An isoleucine on a helix of the ribonuclease VapC sits in the thick of this binding site, with the binder's nonpolar side chains gathered around it. That binder is an 80-residue helical minibinder, and each variant below is compared with the running best. All structures and binding outcomes come from computed predictions of the interface, not from measurements.

Target sequence: MMAGQIYLADTSVYVLQGRHATVRRRFESLLTEGRLAACQMTSLEFLNNAPHPKGYEILWQALRGHRWLDVTAAAMDRALAVHRMLAADSQHRNFRLPDLIIAATAEEHGVTVLHYDADYDRISAVTGQPTEWVAPKGTL

Starting binder: SSEEELERARNRKAFHRALWRAIIGFYLDDPEDSAEYINMGISILRELADRGLVPEAPDILEAVIDFKAEKQAREAAARQ

This is the structural model for those sequences.
């Protein structure tokens, strides 16, 4: 046990760190401390913003500074199970599928989802997993 | 971990931090703030490249410089 809690950052954190100094400072601190993780799903969403091959390579190299967490078959099965649980209240269409995969991956690896998206509160209500607002809700 | 391993780790961290400074600048709407952040990244990348401290730095520096020029051209066009 070294630094502190490990965070898997939702895609919203990457966008918000560019617009808000408070998010940016926390993002940089977590990255420097080795406490910021990425997975295939968050990386795909981030890399999808690249406008051309040179931009893609810049983003690719930047991601190599993260702790890496695999999206596993078990995480995919868990995302499907959570989707089914949400469907019991007819809520399954109100969630982005990447968010379910990100949450399931974080849950499997025992890390906290770092986000600015109320949907993670709703996912946590179903799974009990830790999630954390990167900044207090409603302040950005 | 040897002294050389620690130095390589520090240089690797500086490289990633420089990249994130440039990326932040790419996302900033204000042209002066954007240029300031990108230039912070370029300054560090240039030092790492010139001193041969990070193998990827020369090619990535060139890419960041090109991307900065593209962004500045887009910003100039938007003011028309």
């Amino acid at each position: 046990m070294m630094a502190g809690q490990i965070y898997l950052a939702d895609t919203s954190v990457y966008v918000l760190q560019g617009r808000h100094a408070t998010v940016r400072r926390r993002f940089e601190s977590l990255l420097t401390e080795g406490r910021l993780a990425a997975c295939q799903m968050t990386s795909l969403e981030f890399l999808n913003n690249a406008p051309h091959p040179k931009g893609y390579e810049i983003l690719w190299q930047a991601l190599r500074g993260h702790r890496w967490l695999d999206v596993t078959a078990a995480a995919m099965d868990r995302a499907l199970a959570v989707h089914r649980m949400l469907a019991a209240d007819s809520q399954h269409r109100n969630f982005r599928l990447p968010d379910l995969i990100i949450a399931a991956t974080a849950e499997e690896h025992g890390v906290t989802v770092l986000h600015y998206d109320a949907d993670y509160d709703r996912i946590s209500a179903v799974t009990g997993q830790p999630t954390e607002w990167v900044a207090p809700k409603g302040t950005l | 971990s040897s002294e050389e391993e620690l130095e390589r780790a520090r240089n690797r961290k500086a490289f990633h931090r420089a990249l994130w400074r440039a990326i932040i600048g790419f996302y900033l709407d204000d042209p002066e703030d954007s240029a300031e952040y990108i230039n912070m990244g370029i300054s560090i990348l240039r030092e790492l490249a010139d001193r041969g401290l990070v193998p990827e730095a020369p090619d990535i520096l060139e890419a960041v410089i090109d991307f900065k020029a593209e962004k500045q051209a887009r910003e100039a066009a938007a003011r028309q």

## Trial 1: Leu28 to Met

The binder's loop residue Leu28 only grazes the target's Gly18. What does methionine do there?

Result: The swap is predicted to boost binding and is carried forward. Met28 brushes both Gly18 and Arg24 of the target, so its longer, flexible chain may help through extra reach.

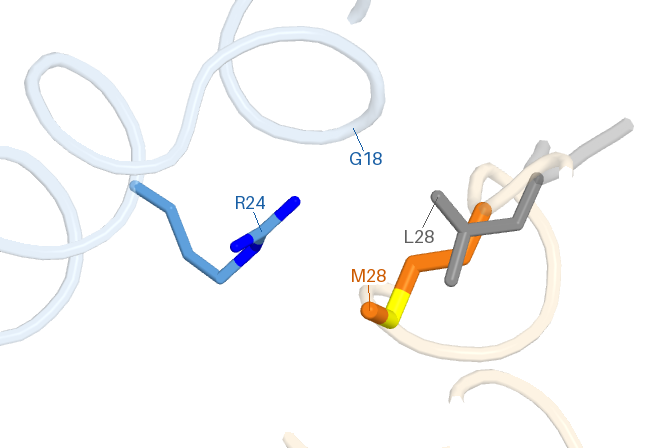
Leu28 to Met, with the old side chain gray, the new one orange, and the target's Gly18 and Arg24 blue. Only one of the repeated predictions is pictured each time, with dashes for its possible hydrogen bonds; a bond that most other predictions lack is treated as absent in the text.

## Trial 2: Asp33 to Glu

Asp33, on binder helix 2, has no lasting contact with the target. Does a longer acid matter?

Result: Predicted affinity is essentially unchanged, and Asp33 stays. Glutamate finds no steady partner either.

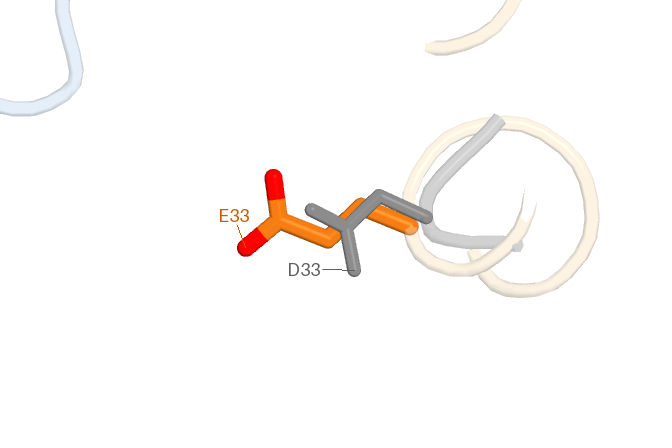
Asp33 to Glu, with no target residue close enough to show.

## Trial 3: Leu19 to Arg

On binder helix 1, Leu19 rests against the target's Gln61 and Ala62. Can arginine take its place?

Result: This variant is a far poorer predicted binder and is dropped. No reliable bound structure emerges, plausibly because a long, charged side chain cannot settle into that close packing.

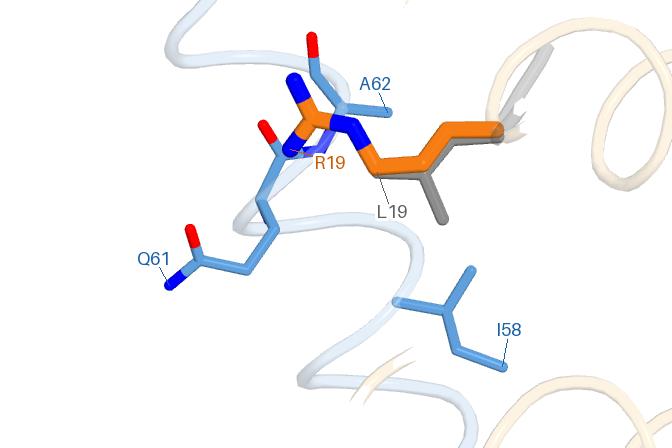
Leu19 to Arg, near the target's Ile58, Gln61 and Ala62.

## Trial 4: Tyr37 to Phe

Tyr37, on binder helix 2, lies against the target's Arg24. What happens without its hydroxyl?

Result: Predicted affinity falls, so tyrosine stays. Phenylalanine still meets Arg24, which suggests that the hydroxyl contributes something the ring alone cannot.

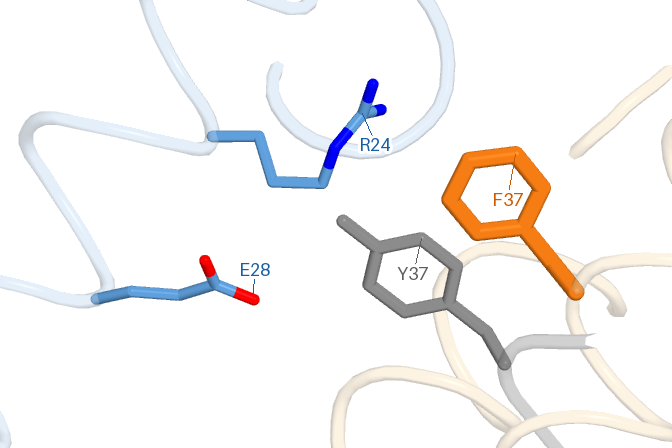
Tyr37 to Phe, beside the target's Arg24 and Glu28.

## Trial 5: Phe67 to Val

Phe67, on binder helix 3, covers the target's Pro51, His52 and Ile58. How does the smaller valine compare?

Result: The variant is predicted to bind better and becomes the running best. Val67 keeps only the Ile58 contact, so the contacts do not explain the gain.

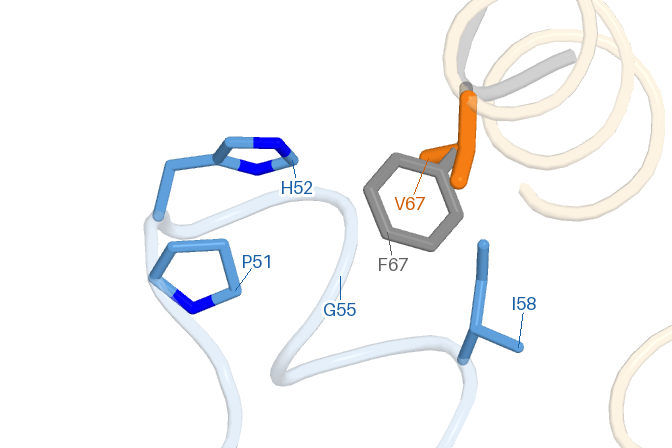
Phe67 to Val, with the target's Pro51, His52, Gly55 and Ile58.

## Trial 6: Ile23 to Leu

Ile23, on binder helix 1, nestles against the target's Ile58 and Leu59. Is its isomer leucine interchangeable with it?

Result: Leucine is predicted to destabilize the complex and is set aside. It touches the same residues, but the binder's Phe15 loses contact with the target's Gln61. The different branching may shift how the helix sits.

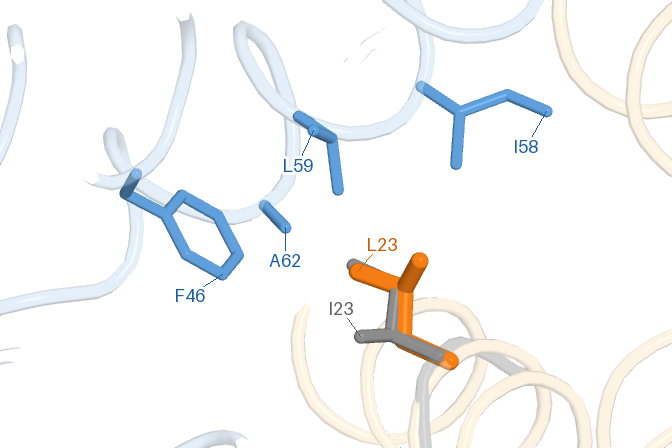
Ile23 to Leu, among the target's Phe46, Ile58, Leu59 and Ala62.

## Trial 7: Tyr37 to Arg

In the running best, Tyr37 now lies against the target's Arg24 and Glu28, hydrogen bonding to the latter. How does arginine fare between them?

Result: It is predicted to diminish binding, and Tyr37 remains. Arg37 forms a salt bridge with Glu28 but brings its positive charge close to Arg24. That repulsion and the loss of the ring probably outweigh the new pairing.

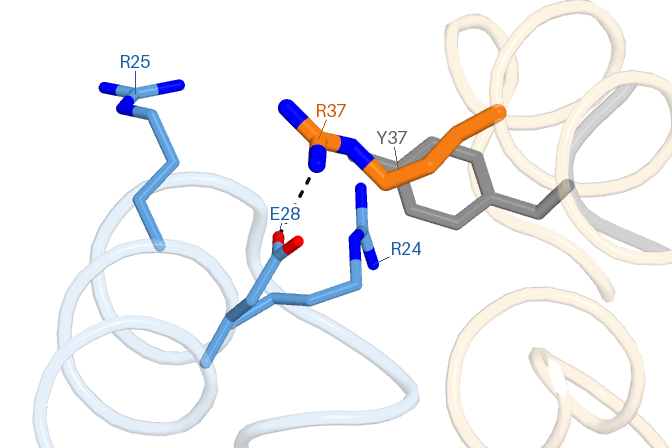
Tyr37 to Arg, near the target's Arg24, Arg25 and Glu28.

## Trial 8: Ala63 to Lys

Ala63, on binder helix 3, touches the target's Lys54 and Ile58. Is there room for lysine?

Result: Predicted binding holds level, and alanine stays. Lys63 keeps both contacts and reaches the target's Glu57. Other contacts come and go across the interface, perhaps canceling out.

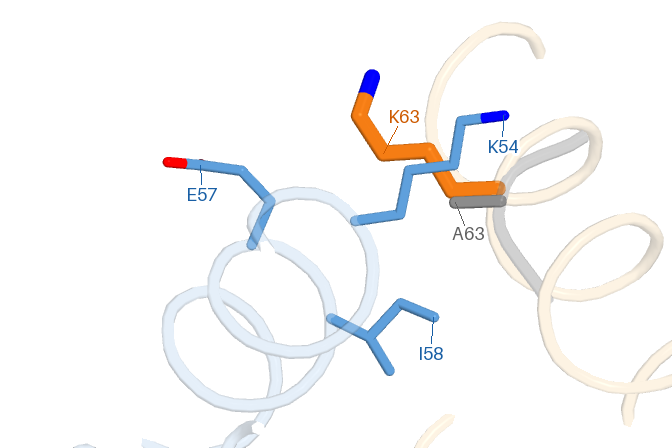
Ala63 to Lys, with the target's Lys54, Glu57 and Ile58.

## Trial 9: Ala63 to Glu

What if the same alanine, still against the target's Lys54 and Ile58, becomes glutamate?

Result: Predicted affinity falls sharply, and the swap is discarded. Glu63 touches the same residues as lysine did, so charge is a likelier cause than size. It may be repelled by the target's Glu57, despite the positive Lys54 nearby.

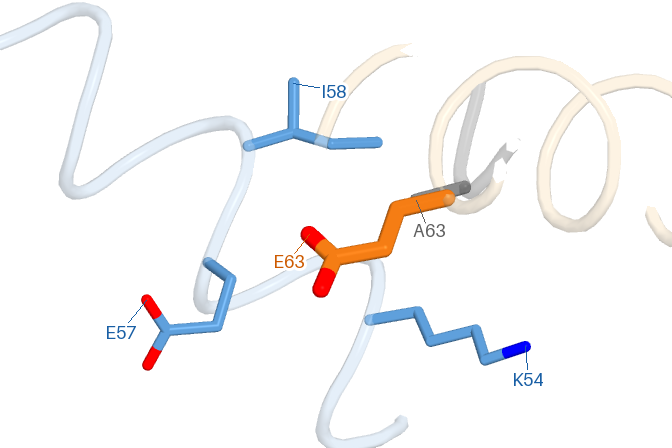
Ala63 to Glu, with the target's Lys54, Glu57 and Ile58.

## Trial 10: Ile24 to Ala

Ile24, on binder helix 1, presses on the target's Arg24, Phe27 and Glu28. What does trimming it to alanine do?

Result: The swap is predicted to stabilize the complex and joins the running best. Ala24 only skims the target, but the binder's Tyr27 now meets the target's Gly18 and Phe46, and the binder's Glu56 reaches the target's Gln61. Less bulk may let other side chains settle closer.

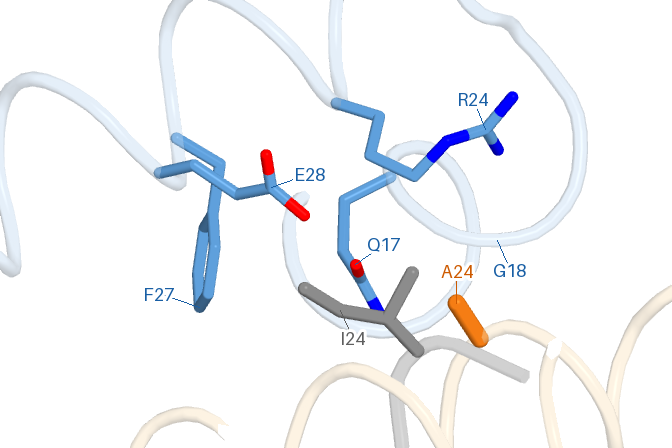
Ile24 to Ala, near the target's Gln17, Gly18, Arg24, Phe27 and Glu28.

## Trial 11: His16 to Ser

His16, on binder helix 1, leans on the target's Arg64 and Gly65. Does a small serine change things?

Result: Predicted affinity stays about the same, and histidine is retained. Ser16 makes only glancing contact with the target's Leu31, Ala62 and Gly65, so the ring appears dispensable.

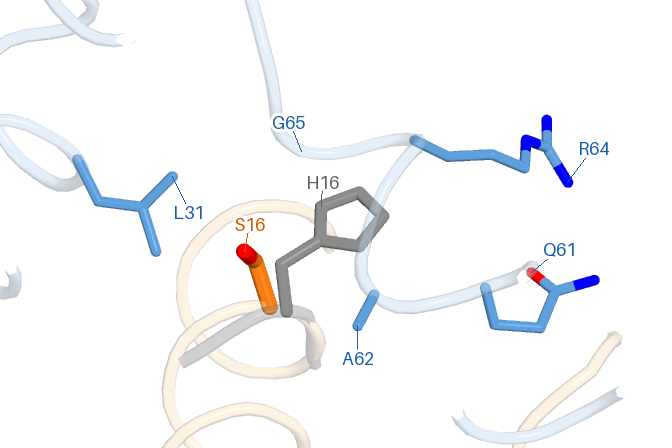
His16 to Ser, near the target's Leu31, Ala62, Arg64 and Gly65.

## Trial 12: Arg17 to Glu

Arg17, on binder helix 1, just brushes the target's Thr32. What follows from reversing its charge?

Result: The swap is neutral for predicted binding and is not kept. Glu17 hydrogen bonds to Thr32, but such a bond may merely replace one with water.

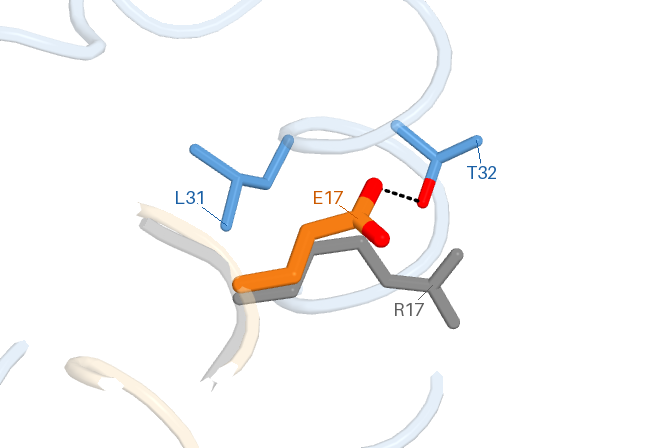
Arg17 to Glu, beside the target's Leu31 and Thr32.

## Trial 13: Lys13 to Ser

A helical turn away, the binder's Lys13 also grazes the target's Thr32. Does shortening it to serine register?

Result: The complex is predicted to be about as stable, so Lys13 stays. Serine touches Thr32 just as lightly, as might be expected at an interface's edge.

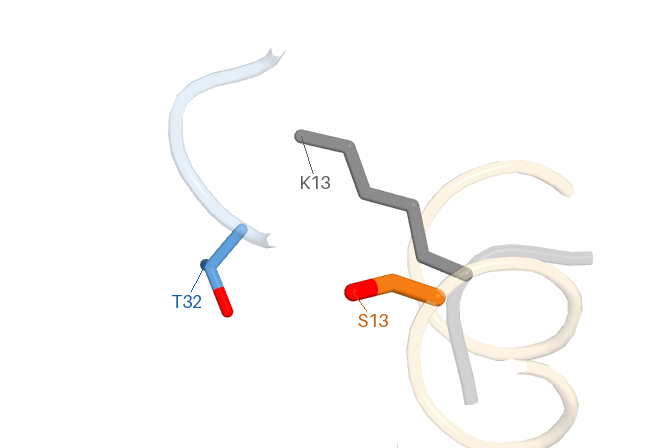
Lys13 to Ser, beside the target's Thr32.

## Trial 14: Val67 to Tyr

The binder's Val67 sits on the target's Ile58. What happens when a ring returns here as tyrosine?

Result: Predicted affinity holds steady, and valine remains. Tyr67 spreads over the target's Pro51, His52, Gly55 and Ile58 to no advantage. A ring is tolerated in this background, so bulk alone is unlikely to explain phenylalanine's earlier showing.

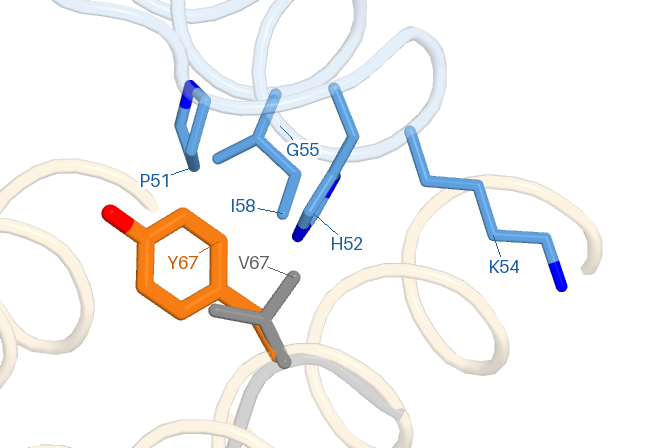
Val67 to Tyr, with the target's Pro51, His52, Gly55 and Ile58.

## Trial 15: Phe15 to Gly

Phe15, on binder helix 1, lies across the target's Gln61. What if its side chain is removed?

Result: The variant is predicted to bind far worse and is dropped. Gly15 has no steady contact, and the binder's Tyr27, Glu56 and Ile60 also lose contacts, although Val67 gains some. Lost packing and glycine's tendency to loosen helices could both contribute.

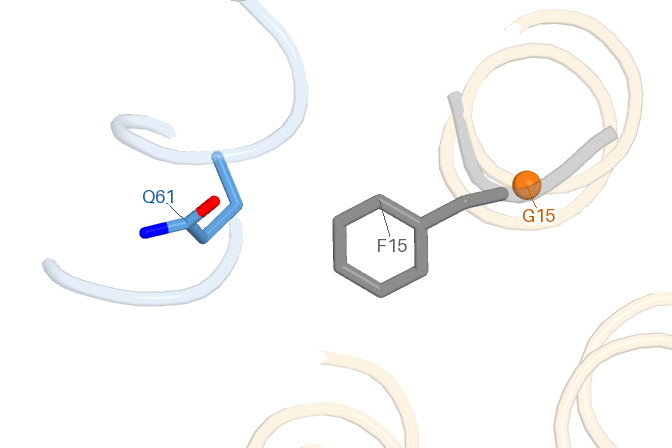
Phe15 to Gly, beside the target's Gln61.

## Trial 16: Glu56 to Lys

Glu56, on binder helix 3, also rests on the target's Gln61. How does the opposite charge fare?

Result: There is no clear change in predicted binding, and glutamate stays. Lys56 only skims the target's Glu57 and Gln61, suggesting that charge matters little here.

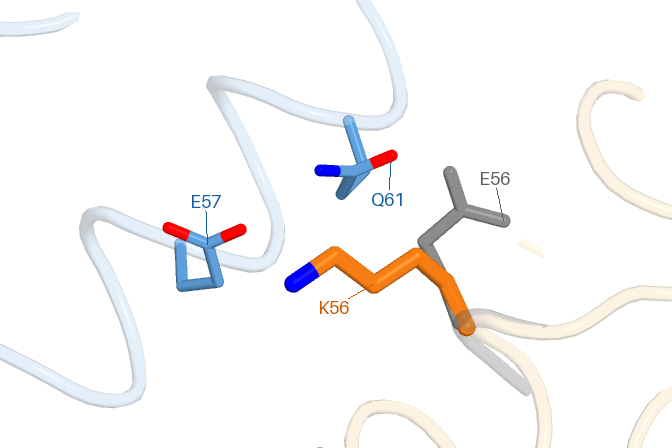
Glu56 to Lys, near the target's Glu57 and Gln61.

## Trial 17: Met28 to Leu

The binder's Met28 now sits against the target's Arg24. With positions 24 and 67 of the binder changed, how does the original leucine compare?

Result: Going back is predicted to diminish binding, so methionine stays. Leu28 loses Arg24 and merely grazes the target's Gly18, supporting the idea that reach matters in this loop.

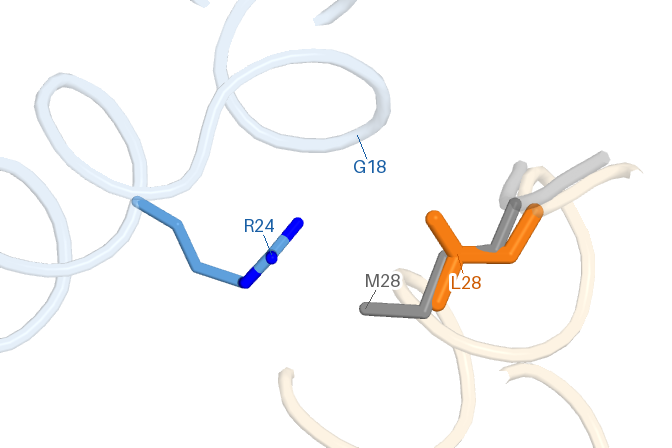
Met28 to Leu, with the target's Gly18 and Arg24.

## Trial 18: His16 to Tyr

The binder's His16 still contacts the target's Arg64 and Gly65. What does tyrosine's larger ring do?

Result: Predicted affinity is about level, and the swap is left out. Tyr16 keeps both contacts and adds a hydrogen bond to the Arg64 backbone. With serine also neutral, this position looks permissive.

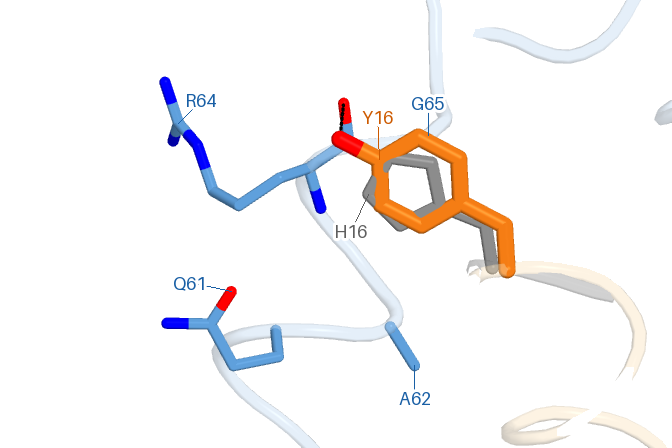
His16 to Tyr, near the target's Gln61, Ala62, Arg64 and Gly65.

## What the predictions favor

The overall best combines Leu28 to Met, Phe67 to Val and Ile24 to Ala. It is predicted to bind far better than the start, with a confidently modelled interface.

Final binder: SSEEELERARNRKAFHRALWRAIAGFYMDDPEDSAEYINMGISILRELADRGLVPEAPDILEAVIDVKAEKQAREAAARQ

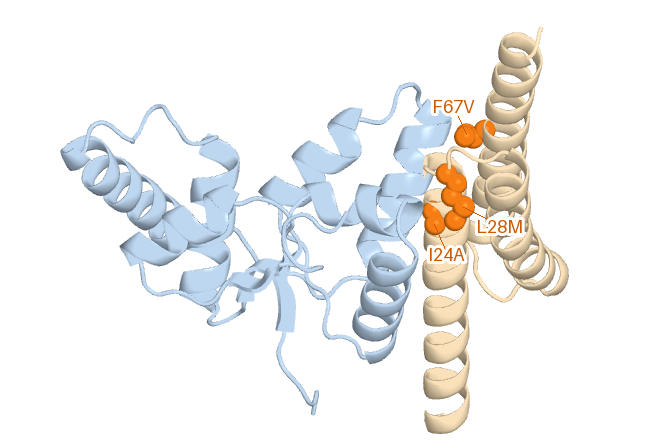
The final complex, with the target pale blue, the binder pale orange, and side chains that differ from the start as orange spheres.

The predictions favor a largely nonpolar face on binder helix 1: Phe15 on the target's Gln61, Leu19 on its Gln61 and Ala62, and Ile23 on its Ile58 and Leu59. The binder's Trp20 sits among the target's Tyr14, Phe27, Leu31, Phe46 and His66, while the binder's Arg21 and Asp66 form salt bridges with the target's Glu28 and Lys54, respectively. Trp20, Arg21 and Asp66 are never varied, so their importance is inferred from structure alone.

Around that core, the favored binder has a small residue at 24, a long, flexible methionine at 28 and tyrosine, hydroxyl included, at 37. Valine suffices at 67, and positions 13, 16, 17, 33 and 56 tolerate the swaps tried. For predicted binding, the binder should avoid leucine at 23 or 28, phenylalanine or arginine at 37 and, above all, glycine at 15, arginine at 19 and glutamate at 63.